The target is a thioesterase from Pseudomonadota, or possibly one domain of it. Its site centres on an exposed β-strand, flanked by a helix on one side and by further strands and loops on the other.

Target sequence: MSDAYKTYQGVIYPWHCDHMGHMNVMHYVGKFDEATWSLFSDMGLTGRRMRDEQKGMVAVEQNIQYKGELMAGDVVSVHSEIVKLTDKSATFRHEMRNVETGSIAAITTMTGLYFDRAARKAINLPDDIKAKLQDML

Starting minibinder, 82 residues: GLSEAVEEFVELAEDADFDEMRDLKEEFAESLSDEGYELIPLAEYLAMDQAERNENFIQVGNFYIINFFEDEDGRRWVIVPR

Predicted starting complex, target first:
């Protein structure tokens, strides 16, 4: 099993929370998005690179399981791993935990499809990126 | 079931171009409707109050977000019960 990477850490603030004091679901989604961007950047598939090459990585499908509430003052982390790889896509798992308790707050599995913006279709992942993804698998 | 329909969509999307994706979206939406589900924009889902979201299935489990890459920004959709 590949090791999970820390791709996000932060604190939950009152403005993340609804009137019941629990983090709103939009911020779970947003923090998973931040973790995804961090993971791509670590692999060398940066926003600048993709823009310059007219490429993109599109999360064609994402499943989220909410496991526990988070409240203002909680410290959260996200750890990520690659769980599946094809020629054109990678599937990532992100696990969000409350750092202080160790409890799982949410899990997401995302399938990112590598996309050629000029041709408007999915294409094979770059060789350097695929090699890094395979090392992480 | 719902998970199988989503898995099939993902497999087909891997080989779809932009025009094929529009057709695939239509077929997928119809399949979801036959199963009692619909797609709504993520932004609309997130604007609902918590009680409404809980009534619309997505509180504990298979919360799916789908992107059909129909435009440059890649609008995201949520599968909810009808």
């Amino acid at each position: 099993m590949s090791d999970a990477y820390k791709t996000y850490q932060g604190v939950i603030y009152p403005w993340h929370c609804d009137h019941m004091g629990h983090m709103n679901v939009m911020h779970y989604v947003g923090k998973f998005d931040e973790a995804t961007w961090s993971l791509f950047s670590d692999m060398g598939l940066t926003g600048r690179r993709m823009r310059d090459e007219q490429k993109g990585m599109v999360a064609v499908e994402q499943n989220i399981q909410y496991k526990g509430e988070l409240m203002a003052g909680d410290v959260v982390s996200v750890h990520s791993e690659i769980v599946k790889l094809t020629d054109k896509s990678a599937t990532f798992r992100h696990e969000m935990r409350n750092v202080e308790t160790g409890s799982i707050a949410a899990i997401t599995t995302m399938t990112g499809l590598y996309f050629d913006r000029a041709a408007r279709k999915a294409i094979n992942l770059p060789d350097d990126i695929k090699a890094k993804l395979q090392d992480m698998l | 079931g719902l998970s199988e329909a989503v898995e099939e969509f993902v497999e087909l999307a891997e080989d779809a171009d932009f025009d094929e994706m529009r057709d695939l979206k239509e077929e997928f939406a119809e399949s979801l409707s036959d199963e009692g589900y619909e797609l709504i924009p993520l932004a609309e889902y997130l604007a609902m109050d918590q009680a409404e979201r809980n009534e619309n299935f997505i509180q504990v489990g298979n919360f799916y977000i789908i992107n059909f890459f129909e435009d440059e920004d890649g609008r995201r959709w949520v599968i909810v019960p009808r």

The binder's second strand initially pairs with the target strand running from Val58 to Tyr66, while its first helix lies across the neighbouring sheet. Each step modifies the incumbent, the best design so far, and is compared with it; all changes are to the binder. Every structure and outcome below is computed, with the interface assessed in a predicted complex, and none is measured.

The first step, Val60→Trp + Phe69→Tyr, leaves predicted binding essentially unchanged. Binder position 60, in a loop, makes no steady contact with either side chain. At loop position 69, phenylalanine rests on the target's Val58, Leu113 and Phe115, and tyrosine trades Phe115 for Val60. This hydrophobic patch seems to accept either ring, and the starting design remains the incumbent.

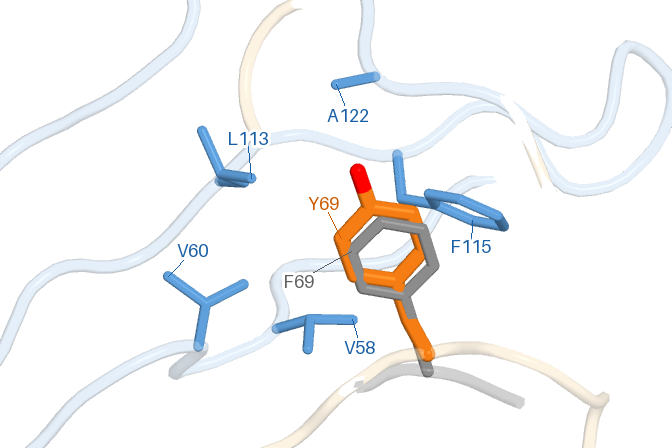
Phe69→Tyr beside target Val58, Val60, Leu113 and Phe115, with the old side chain gray, the new one orange and target residues blue. Only one of the repeated predictions is pictured each time, with dashes for its possible hydrogen bonds; the discussion ignores those that don't recur across predictions.

Ile66→Tyr + Phe69→Val makes the design far less likely to bind, by the model. On the binder strand, Tyr66 adds target Val60 to its contact with Glu61, but Val69 reaches only Val58. The binder's Asn67 also moves its backbone hydrogen bond from target Val60 to Ala59. An underfilled patch and disturbed strand pairing could both contribute.

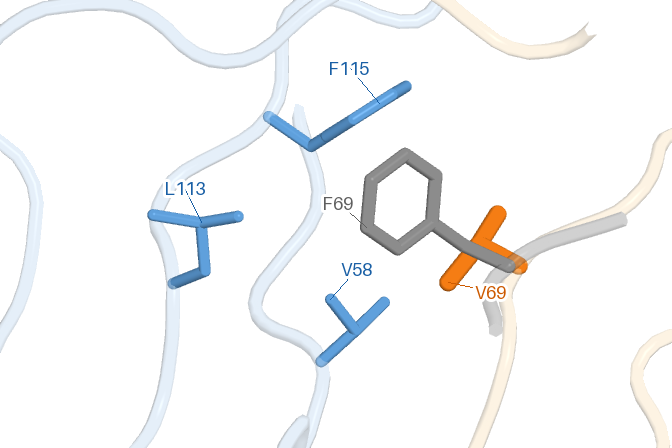
Phe69→Val with target Val58, Leu113 and Phe115.

With Glu14→His + Val60→Phe, predicted binding is sharply reduced, and the model cannot place the binder reliably. Glu14, on the first helix, had hydrogen-bonded to the target's Thr86 and Ser89 and lain against Lys88 and Leu113. Since binder position 60 tolerated tryptophan, the loss of a carboxylate suited to those hydroxyl-bearing residues is the likelier cause.

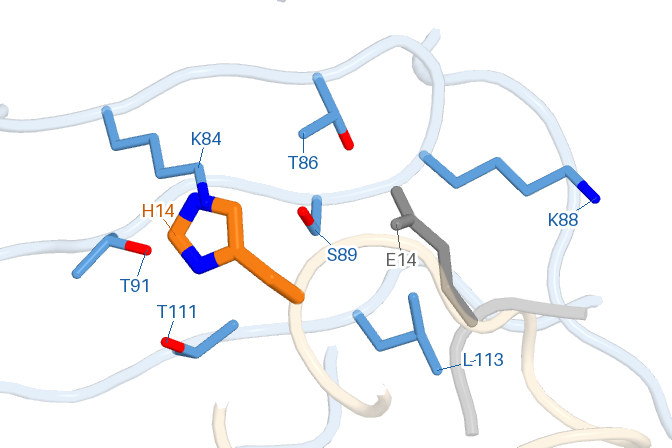
Glu14→His, laid onto the earlier pose, near target Thr86, Lys88, Ser89 and Leu113.

Val6→Thr + Glu14→Trp also greatly reduces predicted binding, leaving no dependable complex. Val6, earlier in the same helix, had touched target Glu61. Threonine is similar in size, whereas tryptophan is bulky and cannot accept hydrogen bonds as glutamate does, so position 14 is again suspect.

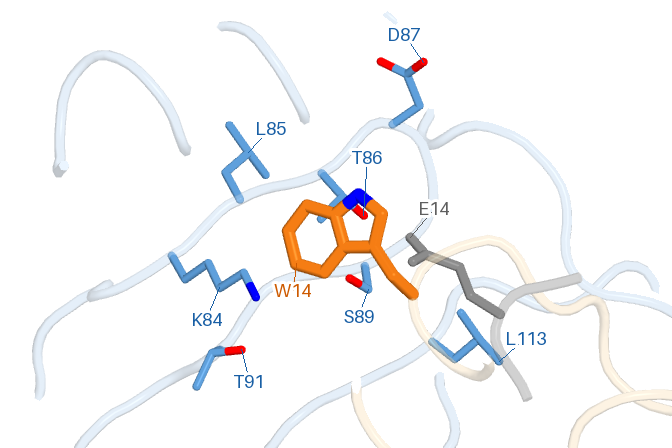
Glu14→Trp, laid onto the earlier pose, near target Thr86, Ser89 and Leu113.

After Phe9→Tyr + Glu14→Tyr, the design is much less likely to bind, by the model, and its placement is uncertain. Phe9 of the first helix had covered target Val60, a nonpolar surface where an added hydroxyl may be unwelcome. Aromatic replacements for Glu14 have now repeatedly accompanied the loss of a clear pose, though never on their own.

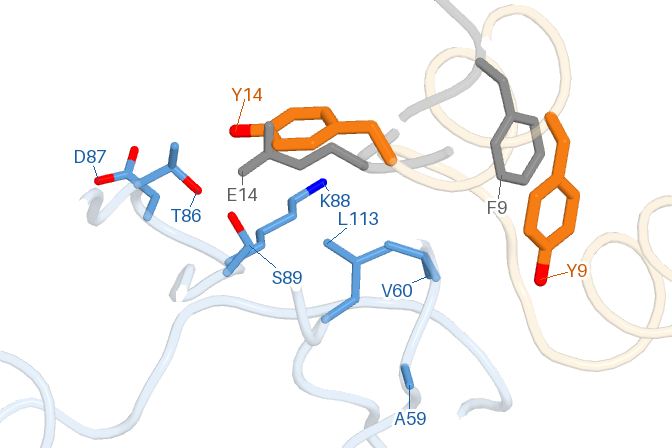
Phe9→Tyr + Glu14→Tyr with target Val60, Thr86, Lys88, Ser89 and Leu113.

Phe63→Trp + Ile66→Gly lowers predicted binding steeply, and no trustworthy pose emerges. Both positions belong to the pairing strand: Phe63 had bonded to the backbone of target Ile64 and leaned on Ile64 and Tyr66, while Ile66 lay against Glu61. Tryptophan may crowd its neighbours, and glycine replaces a good strand-forming residue with a very flexible one.

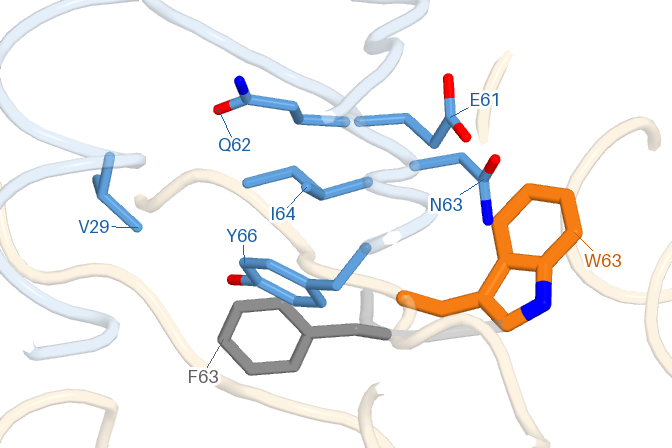
Phe63→Trp beside target Val29, Asn63, Ile64 and Tyr66.

Predicted binding is reduced by Tyr64→Thr + Asn67→Leu. Tyr64 had rested on target Asn63, and Asn67 had touched Val58 and bonded to the backbone of Val60. In the shifted pose, Thr64 only grazes target Ile64 and Tyr66, and Leu67 only grazes Glu61 and Gln62. Leucine has the same backbone groups as asparagine, so the missing bond probably reflects displacement of the strand.

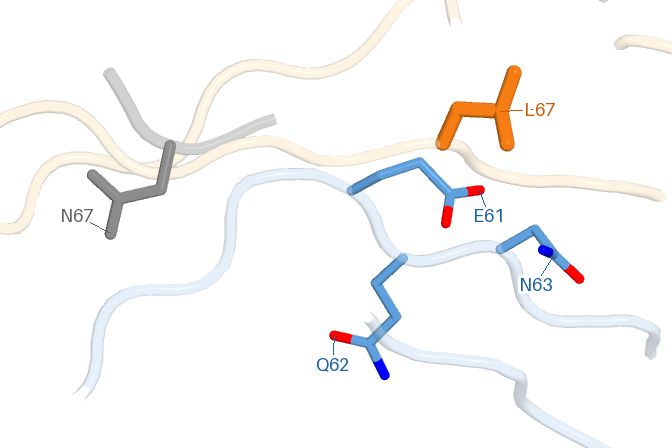
Asn67→Leu near target Glu61, Gln62 and Asn63, with the old binder laid onto the new pose.

Asn62→Glu + Phe63→Val gives a design that is more likely to bind, by the model. Asn62 had scarcely reached the target's Asn63, whereas the longer glutamate lies against it and forms a hydrogen bond. Val63 gives up packing with target Ile64 but retains the backbone bond and the Tyr66 contact, and its branched side chain suits a strand. Either change may be responsible, and both enter the incumbent.

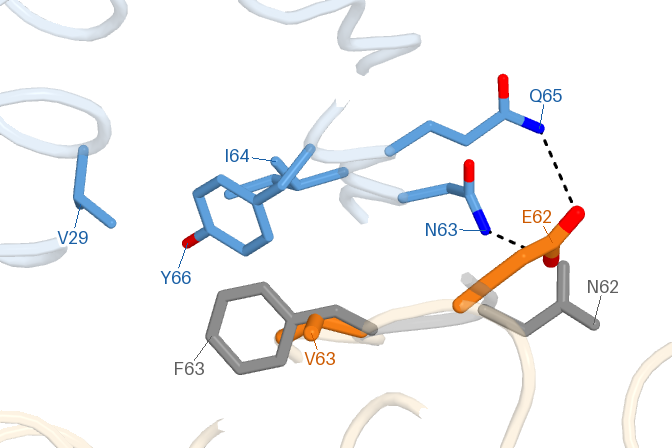
Asn62→Glu + Phe63→Val with target Asn63, Ile64, Gln65 and Tyr66.

Phe57→Met + Phe69→Leu improves predicted binding and is carried forward. In the loop preceding the strand, methionine brushes target Tyr66 more lightly than phenylalanine did. Leu69 releases Leu113 but still covers Val58, Val60 and Phe115, reaching further than valine could, and the binder's Val10 gains target Thr111. A slightly different seating may help, though the contacts do not clearly explain the gain.

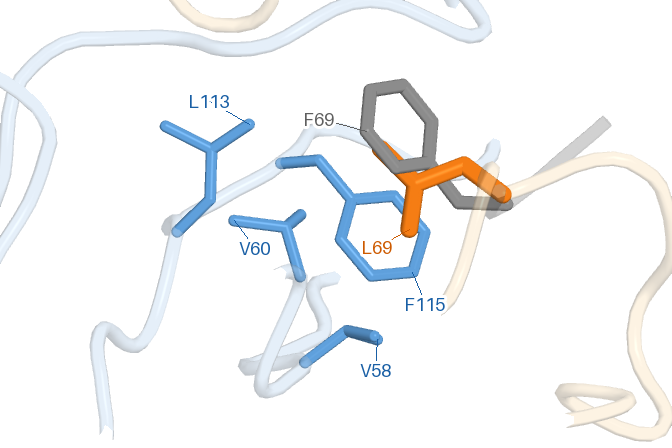
Phe69→Leu against target Val58, Val60, Leu113 and Phe115.

Phe18→Tyr + Val63→Leu has no appreciable effect on predicted binding, and the incumbent stands. Phe18, in the second helix, touches target Phe115 and Arg120 and bonds to the Arg120 backbone; tyrosine keeps only the packing against Arg120. Leu63 restores packing with target Ile64. The effects may cancel, or both may be small.

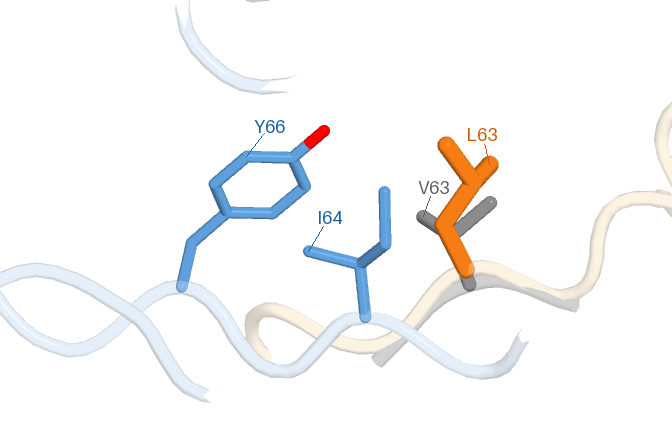
Val63→Leu beside target Ile64 and Tyr66.

With Tyr64→Asn + Ile65→Arg, the design is far less likely to bind, by the model. Tyr64's contact with target Asn63 and Ile65's packing and backbone bond with Gln62 disappear. Instead, Asn64 bonds to the backbone of target Tyr66, Arg65 lies on Gln65, and binder Ile66 pairs with target Ile64. The strand has slipped out of register, also breaking the bonds from binder Gly61 to target Tyr66 and from Glu62 to Asn63.

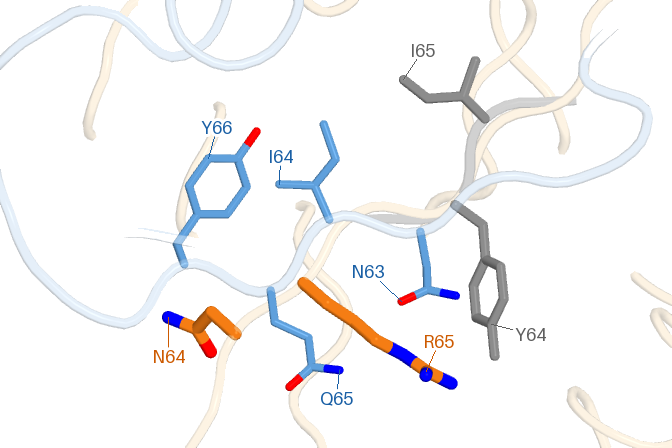
Tyr64→Asn + Ile65→Arg along target Asn63 to Tyr66, with the old binder laid onto the new pose.

Glu14→Lys + Arg76→Tyr brings a large reduction in predicted binding, with no settled pose. Lysine puts a positive charge where glutamate accepted hydrogen bonds, close to the target's own Lys88. Tyrosine at loop position 76 cannot reproduce arginine's salt bridge with target Asp33. Polar anchors are thus removed on both sides of the paired strand, and their shares cannot be separated.

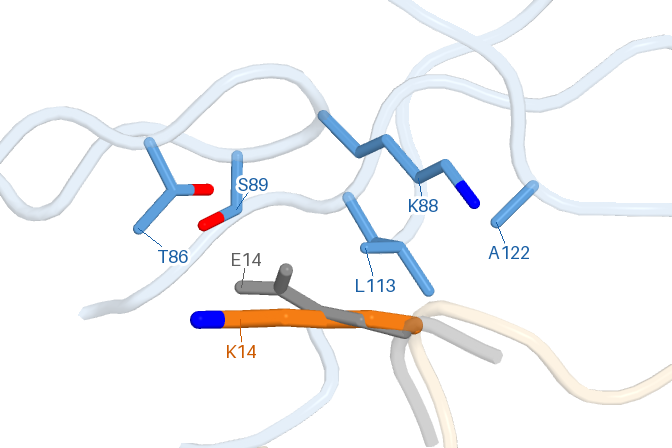
Glu14→Lys near target Thr86, Lys88, Ser89 and Leu113.

Arg53→Gln + Ile65→Lys leaves the design less likely to bind, by the model. Position 53, in the fourth helix, touches target Val25 with either residue. Lys65, like arginine before it, abandons target Gln62 and its backbone bond for Gln65. The recurrence suggests that a long, charged side chain here disrupts the pairing.

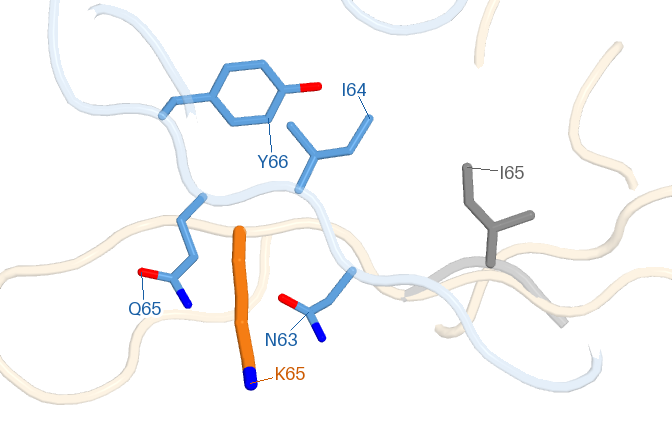
Ile65→Lys near target Asn63 to Tyr66, with the old binder laid onto the new pose.

Predicted binding is about the same after Phe18→Leu + Gly61→Ser, so neither is kept. Leu18 still touches target Arg120 but loses Phe115 and the backbone bond, suggesting that those contacts are dispensable. Ser61, in the loop entering the strand, preserves glycine's bond to target Tyr66, which requires only backbone atoms.

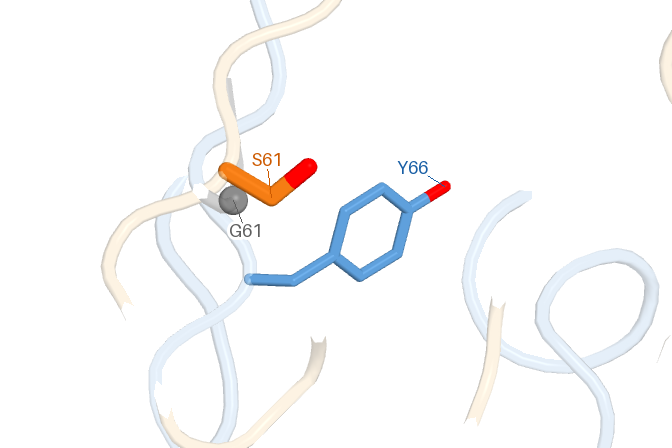
Gly61→Ser beside target Tyr66.

Ile65→Phe + Arg76→Tyr reduces predicted binding severely. Phe65 holds the backbone bond to target Gln62, but its ring packs against Val29 and Ile64 instead. Tyr76 exchanges the Asp33 salt bridge for packing and a hydrogen bond to the backbone of Ala59, while binder Arg53 loses target Val25. The new contacts apparently cannot offset the missing charge pair, the added bulk at position 65, or both.

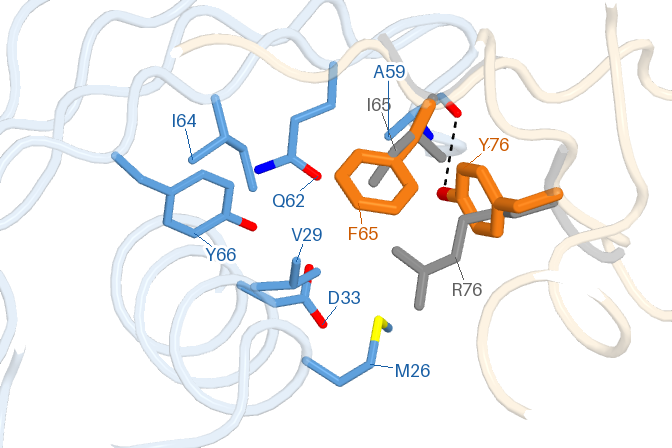
Ile65→Phe + Arg76→Tyr with target Val29, Asp33, Ala59, Gln62 and Ile64.

By the model, Val6→Arg + Glu72→Pro makes binding less likely. Arg6 adds a salt bridge to valine's contact with target Glu61, and loop position 72 hardly meets target Arg117 before or after. However, binder Val10 loses target Thr111, and Glu14 no longer packs against Thr86. The first helix may sit less well, or proline may strain its loop.

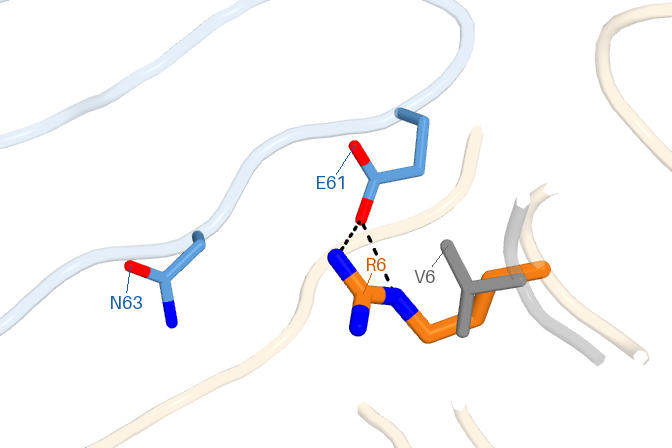
Val6→Arg near target Glu61 and Asn63.

Ala13→Met + Phe18→Tyr likewise reduces predicted binding. Alanine, in the first helix, only skims target Leu113, while methionine extends to Val60. Tyr18 here retains all of phenylalanine's contacts with Phe115 and Arg120. Because tyrosine was tolerated earlier, methionine is the more plausible cause, perhaps by crowding the helix against the sheet.

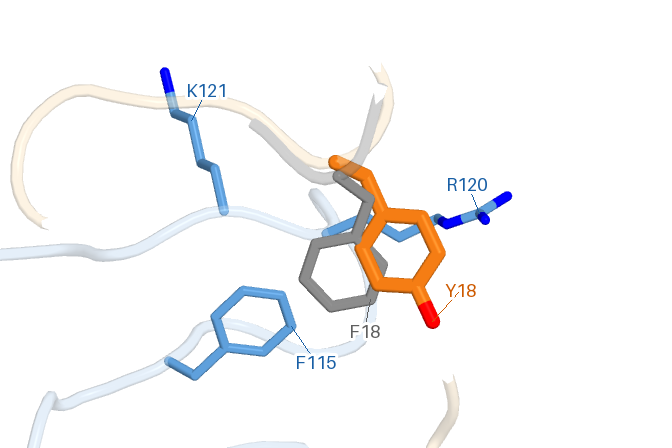
Phe18→Tyr with target Phe115, Arg120 and Lys121.

With Phe18→Tyr + Arg53→Gln, predicted binding is improved, and the variant becomes the incumbent. Tyr18 packs against target Arg120 without the Phe115 contact or backbone bond, and Gln53 stays on Val25. The contacts offer no clear explanation, although a neutral residue may suit nonpolar Val25 better than arginine does. Gln53's success here also supports blaming Lys65 for their earlier joint setback.

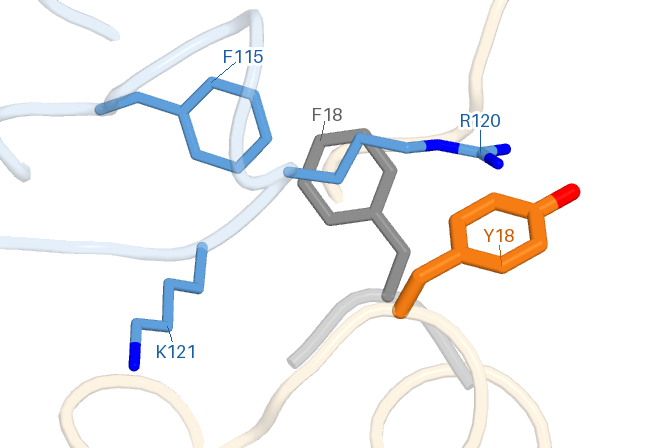
Phe18→Tyr beside target Phe115, Arg120 and Lys121.

This incumbent is the best design overall, combining Phe18→Tyr + Arg53→Gln + Phe57→Met + Asn62→Glu + Phe63→Val + Phe69→Leu. It has a confidently predicted interface and is far more likely to bind, by the model, than the starting design.

Final sequence: GLSEAVEEFVELAEDADYDEMRDLKEEFAESLSDEGYELIPLAEYLAMDQAEQNENMIQVGEVYIINFLEDEDGRRWVIVPR

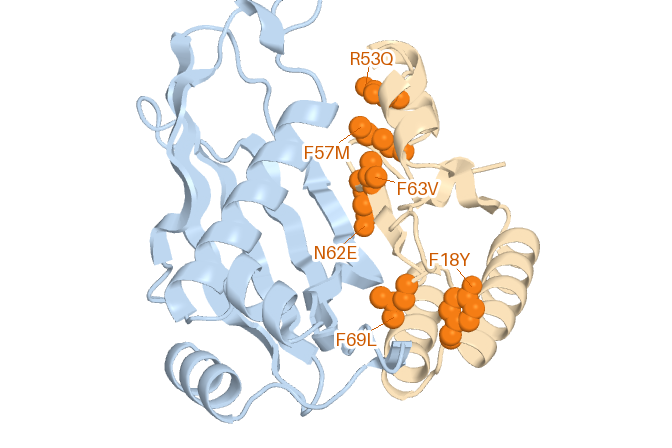
The whole final complex, with the target pale blue, the binder pale orange and side chains that differ from the start as orange spheres.

The predictions favor a binder strand held in register, with backbone bonds from binder positions 61, 63, 65 and 67 to target Tyr66, Ile64, Gln62 and Val60. Along it, they favor glutamate at 62 to hydrogen-bond with target Asn63, a moderate aliphatic residue at 63, and retention of Tyr64, Ile65, Ile66 and Asn67. Beyond it, position 69 is best served by a hydrophobic side chain such as leucine, large enough to span target Val58, Val60 and Phe115.

On the flanks, the model prefers Glu14 facing target Thr86 and Ser89, and Arg76 pairing with target Asp33; binder Asp15 also forms a salt bridge with Lys88, though it was never varied. Small residues at binder positions 6 and 13 appear preferable, while position 18 accepts several large side chains against Arg120 and glutamine serves at 53 against Val25. Since the changes came in pairs, these assignments remain inferences. The predictions argue most consistently against replacing Glu14 or Arg76, placing charge or bulk at 65, and shrinking Tyr64, even when such changes create new contacts.